Binder mutations against an XRE family transcriptional regulator

The target is an XRE family transcriptional regulator from Geobacteraceae, or possibly one domain of it.

Target sequence: MKEVREEEIEEAAVIDSGGNVFADLGLPDAEELLAKSAIAVKINQILDKRHLSQTEAAALLGITQPKVSMIQHGKLRGFSLEKLCNLLTLLGHDVDIAIRETKKGGVGHMRVVNA

Starting binder sequence: GFKILKITKKQAKRALKKFGVSKELYRDDDPSEEFFQQNFKGQIEVLLFIDKKKKIYNLAMPDSPDTPKRMNNFLRSIEGIEVEEDDFDDEDDQ

This is the structural model for those sequences.
Amino acid sequence: MKEVREEEIEEAAVIDSGGNVFADLGLPDAEELLAKSAIAVKINQILDKRHLSQTEAAALLGITQPKVSMIQHGKLRGFSLEKLCNLLTLLGHDVDIAIRETKKGGVGHMRVVNA
Amino acid sequence: GFKILKITKKQAKRALKKFGVSKELYRDDDPSEEFFQQNFKGQIEVLLFIDKKKKIYNLAMPDSPDTPKRMNNFLRSIEGIEVEEDDFDDEDDQ
């Protein structure tokens, strides 16, 4: 028997993302938000690989346990890119910043690579 | 890309509970626009966007041919989760 919810979902306003979900949601600074999300994903991968509890991660990272939970759930508005990069260095990862002249002219772009 | 689906406030609260997000992490005095995500194998699997001011609640998932079914399955999985009807909010008063 077909569920009514599937028909409701198909009738809902589903919007295709153009590769940056934050831009499609209309958020300012969408490139920065995507960069923060990419860094947080990497932090979480490292914490998971090391089997660190939230308490152990908090001690290692020098932040409170609620802030570890914020990173794990992607609640990133309270973190700067600088702070998130510093957390990566505390996890034994180098962070390299590469700056290149944009080839097309106009405003350049910010992104995180090799996550 | 991502597919984005408008959901209800109740559905958003159920999703937060399914994610394990405590009331401590979802507060009324936070910025009006917030997002939460669940990752799988190093990629965003589900993202929840909340705009409290405009009362917009969006669910986003990576775009693939099966995404409508995955969205429906997610919404079905949260239907039984109990949430407080009155944990909101000064703007509902006259």

All structures and outcomes described here come from computational prediction and scoring of the interface, not from measurement.

The first variant puts threonine in place of Glu34, in the binder's second strand, and scores far above the starting design. Glu34 lies against target Lys75, whereas Thr34 packs against target Phe22. The binder shifts, bringing its Phe36 onto target Val41 and moving its Glu33 salt bridge from target Arg77 to Lys75. A small, uncharged, strand-favoring residue plausibly suits an aromatic neighbor better than glutamate does. This variant becomes the reference, the design on which further mutations are made and judged.

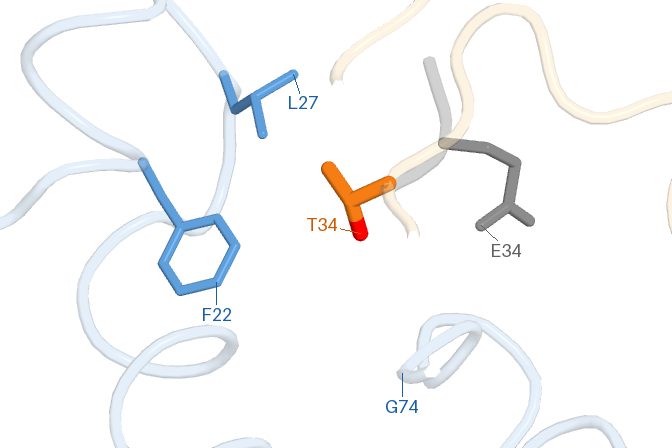
Threonine (orange) in place of Glu34 (gray), with target Phe22, Leu27 and Gly74 in blue and the old binder overlaid on the new pose. These views use one predicted model apiece and draw its polar contacts as dashes; some don't hold up in repeat predictions, and the text doesn't count them.

Methionine in place of Ala60, in the fourth strand, gives a much poorer predicted binder. The alanine only grazes target Val21, while the methionine reaches target Leu25. The pose changes, and binder Ile4 loses target Asp24 and Leu25. The longer side chain may crowd the packing beside it, so Ala60 stays.

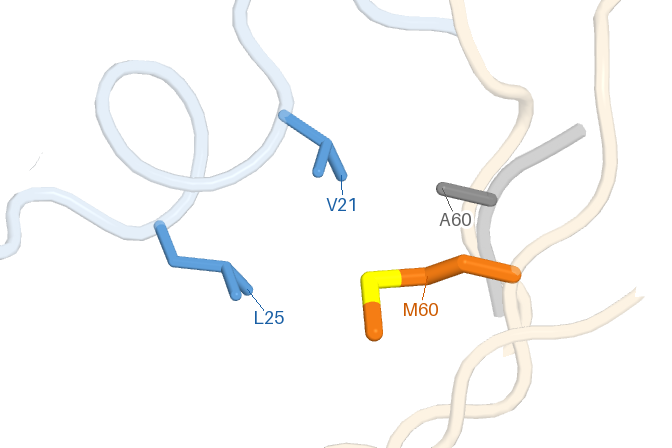
Methionine in place of Ala60, with target Val21 and Leu25.

With proline in place of Thr34 and methionine in place of Phe36, both in the second strand, the design scores far below the reference. Pro34 still meets target Phe22 and adds a backbone hydrogen bond to target Lys75. Met36 keeps target Val41, Gly74 and the backbone bond with His73, but loses Ser37 as the binder moves. Proline can distort a strand and methionine lacks a flat aromatic face, so either could be responsible. Neither is kept.

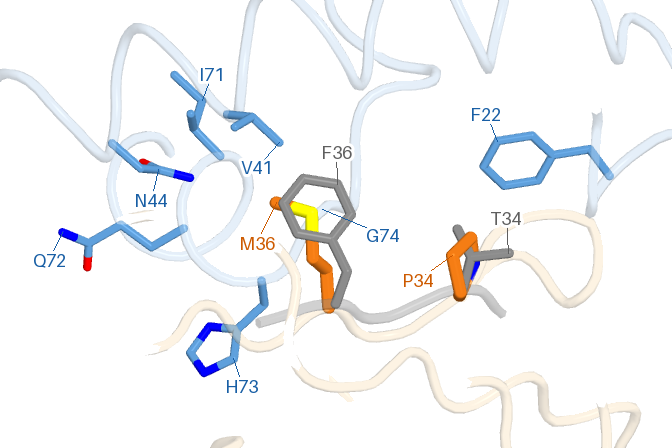
Proline in place of Thr34 and methionine in place of Phe36, with target residues including Phe22, Val41, His73 and Gly74.

Histidine in place of Phe49, together with leucine in place of Pro68, is superior by the score. In the third strand, Phe49 touches target Leu25 and Leu27, and His49 here retains only Leu25. In the second helix, Pro68 has no consistent partner, but Leu68 rests against target Glu11 and Val14. Binder Lys3 also gains a salt bridge to target Asp16. Leucine offers hydrophobic surface and generally suits a helix, though its effect cannot be separated from the histidine's. Both mutations enter the reference.

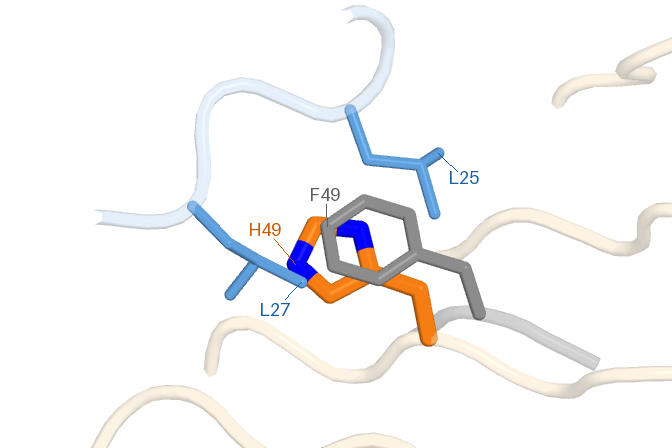
Histidine in place of Phe49, with target Leu25 and Leu27.

Histidine in place of Arg76, in the second helix, leaves the score essentially unchanged. The arginine just brushes target Glu6, and the histidine is similarly marginal against target Arg5. The position appears too peripheral for this exchange to matter, and the reference keeps Arg76.

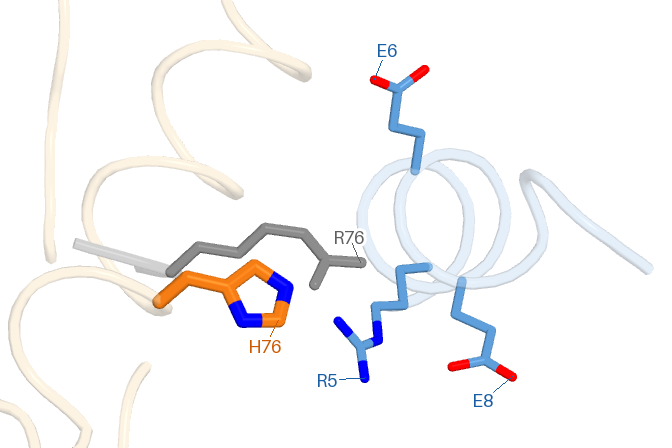
Histidine in place of Arg76, with target Arg5, Glu6 and Glu8.

A variant with glutamate in place of binder Leu25 and lysine in place of Asn72 scores below the reference. From its loop, the leucine covers target Ser69, Met70 and His73. Glutamate keeps these neighbors and hydrogen-bonds to Ser69 and His73, but the backbone bond to target Lys75 goes. Lys72, in the second helix, trades a hydrogen bond with target Ile9 for a salt bridge with target Glu6. The pose shifts and backbone pairing with target Ile15 and Ser17 is lost. The new polar contacts may not repay these losses, or the cost of stripping water from a charge. Both mutations are dropped.

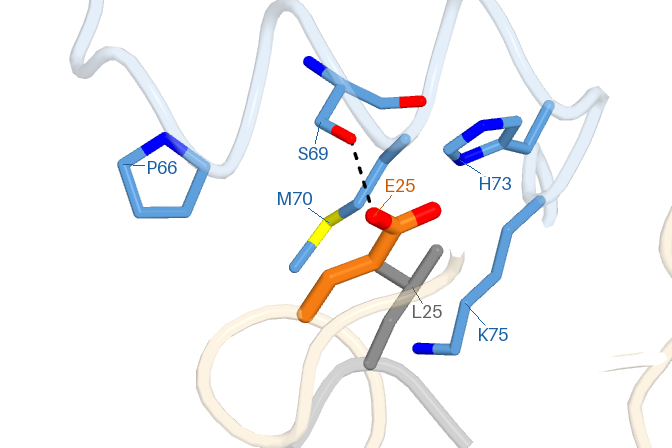
Glutamate in place of binder Leu25, with target Pro66, Ser69, Met70, His73 and Lys75.

Valine in place of Phe35 plus serine in place of Leu68 makes a poorer predicted binder. In the second strand, Phe35 lies along target Lys75, whereas Val35 meets target Leu27 in an altered pose. Ser68 gives up the leucine's contacts with target Glu11 and Val14. Both mutations remove nonpolar surface, a likely cost that cannot be apportioned between them. The reference stands.

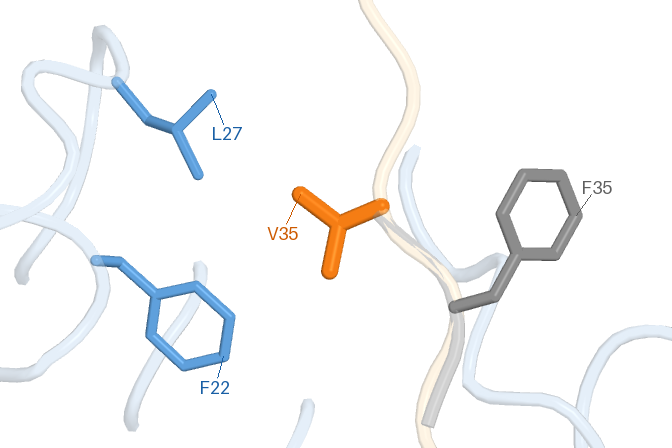
Valine in place of Phe35, with target Phe22 and Leu27 and the old binder overlaid on the new pose.

Serine in place of binder Val21 is far inferior by the score. This loop valine packs against target His73, while the serine finds no lasting contact. Nearby, binder Leu25 also comes away from target Ser69, Met70 and His73. Because the mutation is made alone, it suggests that the valine both covers the histidine and holds its own loop in position, which a small polar residue does poorly. The valine is retained.

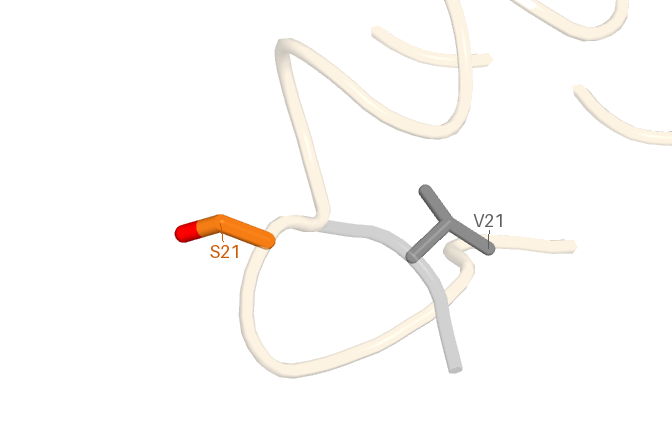
Serine in place of binder Val21, with the old binder overlaid on the new pose and no target residue near enough to draw.

Tyrosine in place of Phe2 and proline in place of Phe35 together score far below the reference. In the first strand, Tyr2 reproduces the phenylalanine's packing against target Val21 and its backbone bond with target Ser17. Pro35 loses the contact with target Lys75 and only skims His73, and binder Asp28 loses its salt bridge to that lysine. The contacts point toward proline, which lacks both an aromatic ring and a backbone NH, but it is not tested alone. Neither mutation is carried forward.

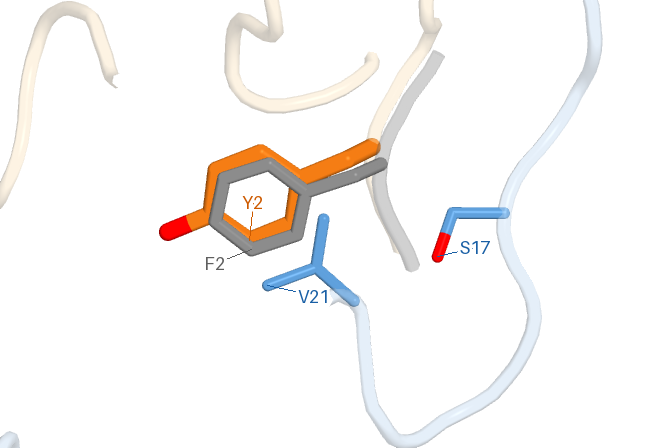
Tyrosine in place of Phe2, with target Ser17 and Val21.

With phenylalanine in place of Leu5, in the first strand, the design scores about level with the reference. Leucine touches target Ile9 and Ala13, while phenylalanine touches only Ile9, which binder Asn72 no longer reaches. The larger hydrophobic group seems tolerated without adding anything, and Leu5 remains.

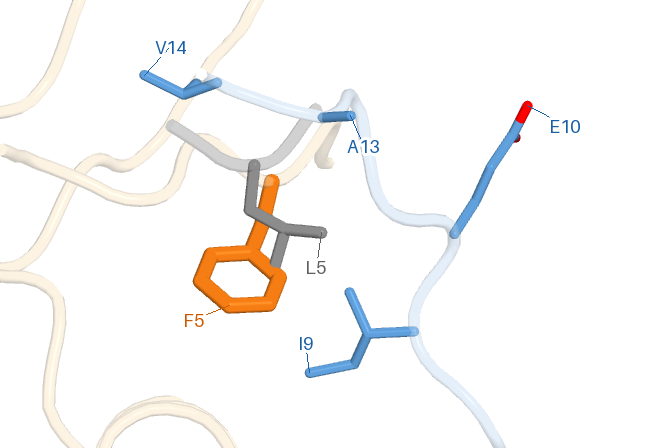
Phenylalanine in place of Leu5, with target Ile9, Glu10, Ala13 and Val14.

Glutamate in place of Gln38, combined with lysine in place of Leu47, yields a far poorer predicted binder. In the reference, second-strand Gln38 packs against target Val41 and Asn44, hydrogen-bonding to the Val41 backbone and to Asn44. Third-strand Leu47 sits against target Phe22. The variant cannot be placed reliably on the target, so its contacts are unknown. Either charge could be harmful: glutamate cannot donate hydrogen bonds as glutamine does, and lysine is costly to bury in a hydrophobic patch. Both are set aside.

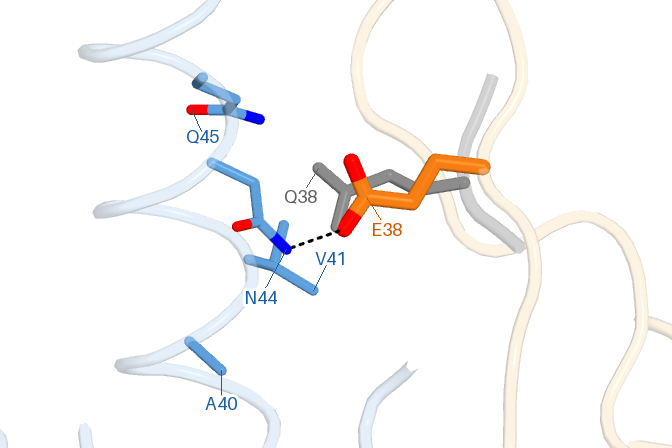
Glutamate in place of Gln38, with target Ala40, Val41, Asn44 and Gln45.

Methionine in place of Phe19 and aspartate in place of Glu33 together score above the reference. Met19, in the first helix, preserves the backbone hydrogen bond to target His73, and adjacent binder Gly20 gains one to the same residue. Asp33, in the second strand, preserves the packing and salt bridge with target Lys75. Binder Asn72 and Leu75 lose target Ile9. A more flexible residue at 19 might let the loop settle, but the mutated residues' own contacts do not explain the gain. The pair joins the reference.

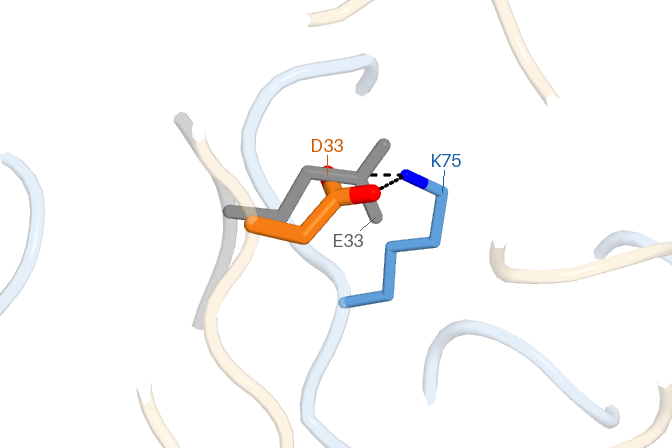
Aspartate in place of Glu33, with target Lys75.

Lysine in place of Phe40 makes no appreciable difference to the score. Either residue at this loop position hydrogen-bonds to target Gln45 through its backbone, which is probably why such different side chains serve equally well. The reference keeps Phe40.

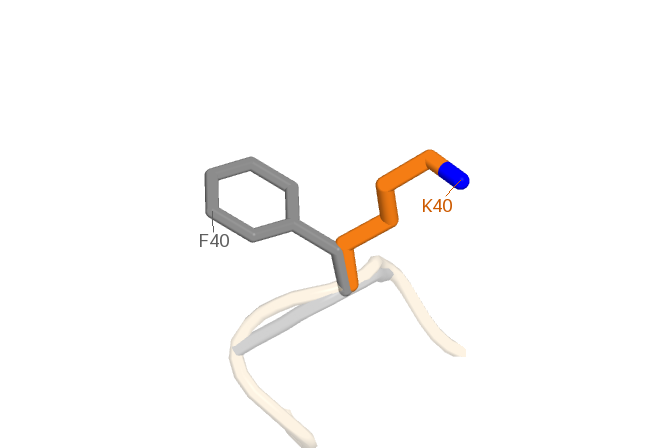
Lysine in place of Phe40, with no target residue close enough to show.

The variant carrying tryptophan in place of Phe2 and methionine in place of Gln38 is greatly inferior by the score. Trp2 holds on to target Val21 and adds packing and a backbone bond with target Ser17. Met38 loses the glutamine's interactions with target Val41 and Asn44. The binder repositions, and its Asp28 and Asp33 lose their salt bridges to target Lys75. Losing the glutamine's amide is a plausible cause, consistent with the earlier Glu38 variant, although neither case isolates it. The reference is unchanged.

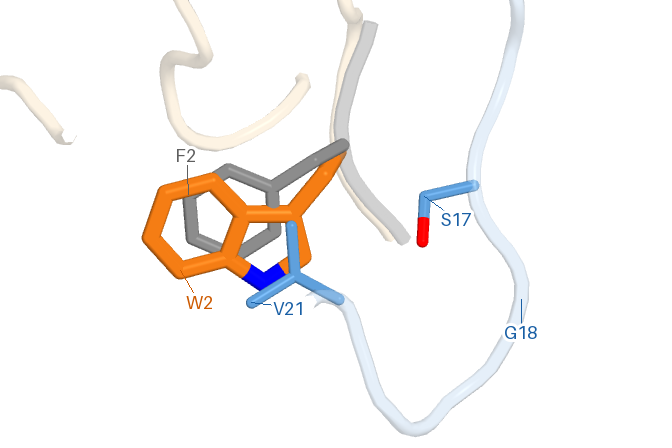
Tryptophan in place of Phe2, with target Ser17, Gly18 and Val21.

Putting tyrosine in place of Gly20 and proline in place of binder Leu25 gives a much poorer predicted binder. Neither new loop residue keeps a stable contact, so the glycine's backbone bond to target His73 and the leucine's packing against target Ser69, Met70 and His73 disappear. In the shifted pose, binder Val21 also leaves that histidine. Glycine permits unusual backbone angles and proline restricts them, so either mutation could reshape the loop. Neither is adopted.

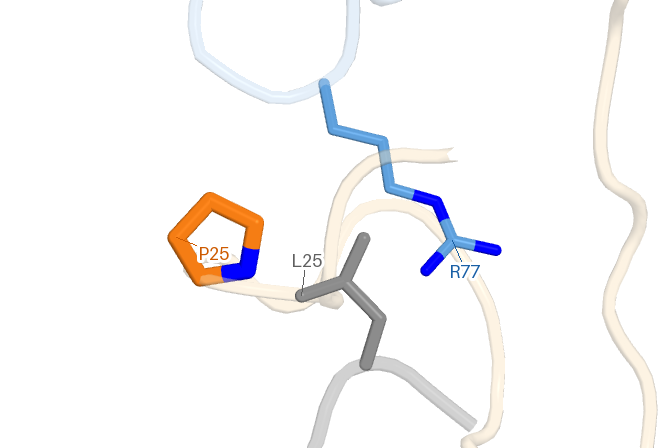
Proline in place of binder Leu25, with target Arg77 and the old binder overlaid on the new pose.

Proline in place of Asp28, with glutamate in place of Ser32, scores far below the reference. Pro28, in a loop, forfeits the salt bridge to target Lys75. In the second strand, Ser32 hardly reaches target Leu27 and Arg77, whereas Glu32 forms a salt bridge with that arginine, as does binder Asp30. The pose moves, separating binder Gly20 from target His73 and binder Thr34 from target Phe22. Pairing with the arginine apparently does not compensate, and both mutations are discarded.

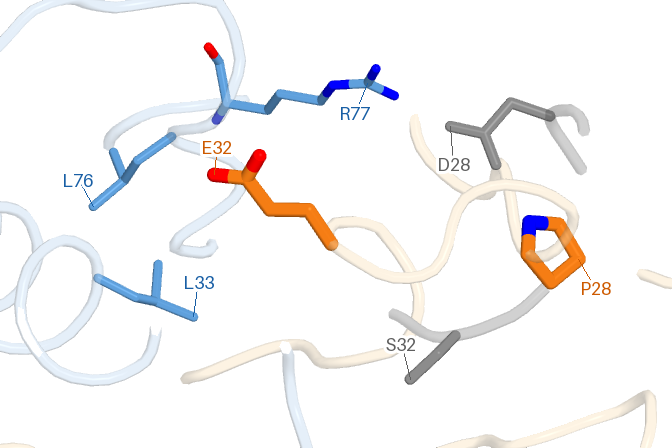
Proline in place of Asp28 and glutamate in place of Ser32, with target Leu33, Leu76 and Arg77 and the old binder overlaid on the new pose.

The best design overall is the standing reference, which differs from the start by Met19, Asp33, Thr34, His49 and Leu68. It scores far above the starting design, and its interface is predicted with confidence.

Final binder sequence: GFKILKITKKQAKRALKKMGVSKELYRDDDPSDTFFQQNFKGQIEVLLHIDKKKKIYNLAMPDSPDTLKRMNNFLRSIEGIEVEEDDFDDEDDQ

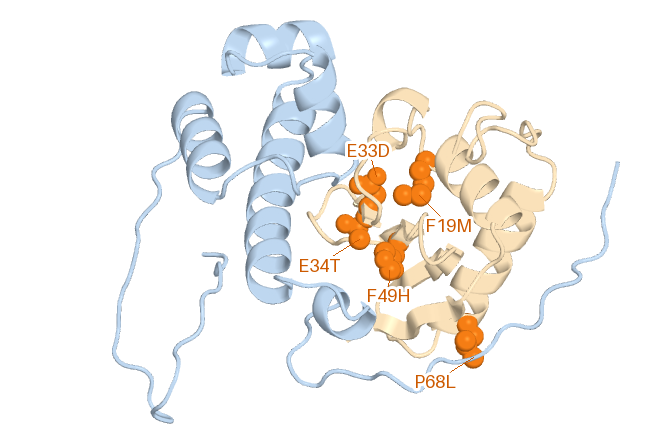
The whole final complex, with the target pale blue, the binder pale orange and the side chains that differ from the start as orange spheres.

The predictions favor an interface built around the binder's second strand. Threonine at 34, facing target Phe22, is strongly preferred to glutamate. The best design also has aromatic residues at 35, against target Lys75, and 36, against target Ser37, Val41 and Gly74. Glutamine at 38 hydrogen-bonds to target Val41 and Asn44, and hydrophobic Leu47 in the next strand helps cover target Phe22. Support for positions 35, 36, 38 and 47 comes from paired mutations and is less certain.

Around target His73, the predictions favor glycine at binder position 20 and hydrophobic side chains at 21 and 25, with the clearest evidence for valine at 21. Acidic residues at 28 and 33 complement target Lys75, and position 60 does better with alanine than with the longer methionine. Binder positions 5, 40 and 76 tolerate the replacements tried. The predictions disfavor serine at 21, and combinations that put charge at 25, 38 or 47 or proline at 25, 28, 34 or 35. An added salt bridge or hydrogen bond appears to be worth little when the established contacts are lost with it.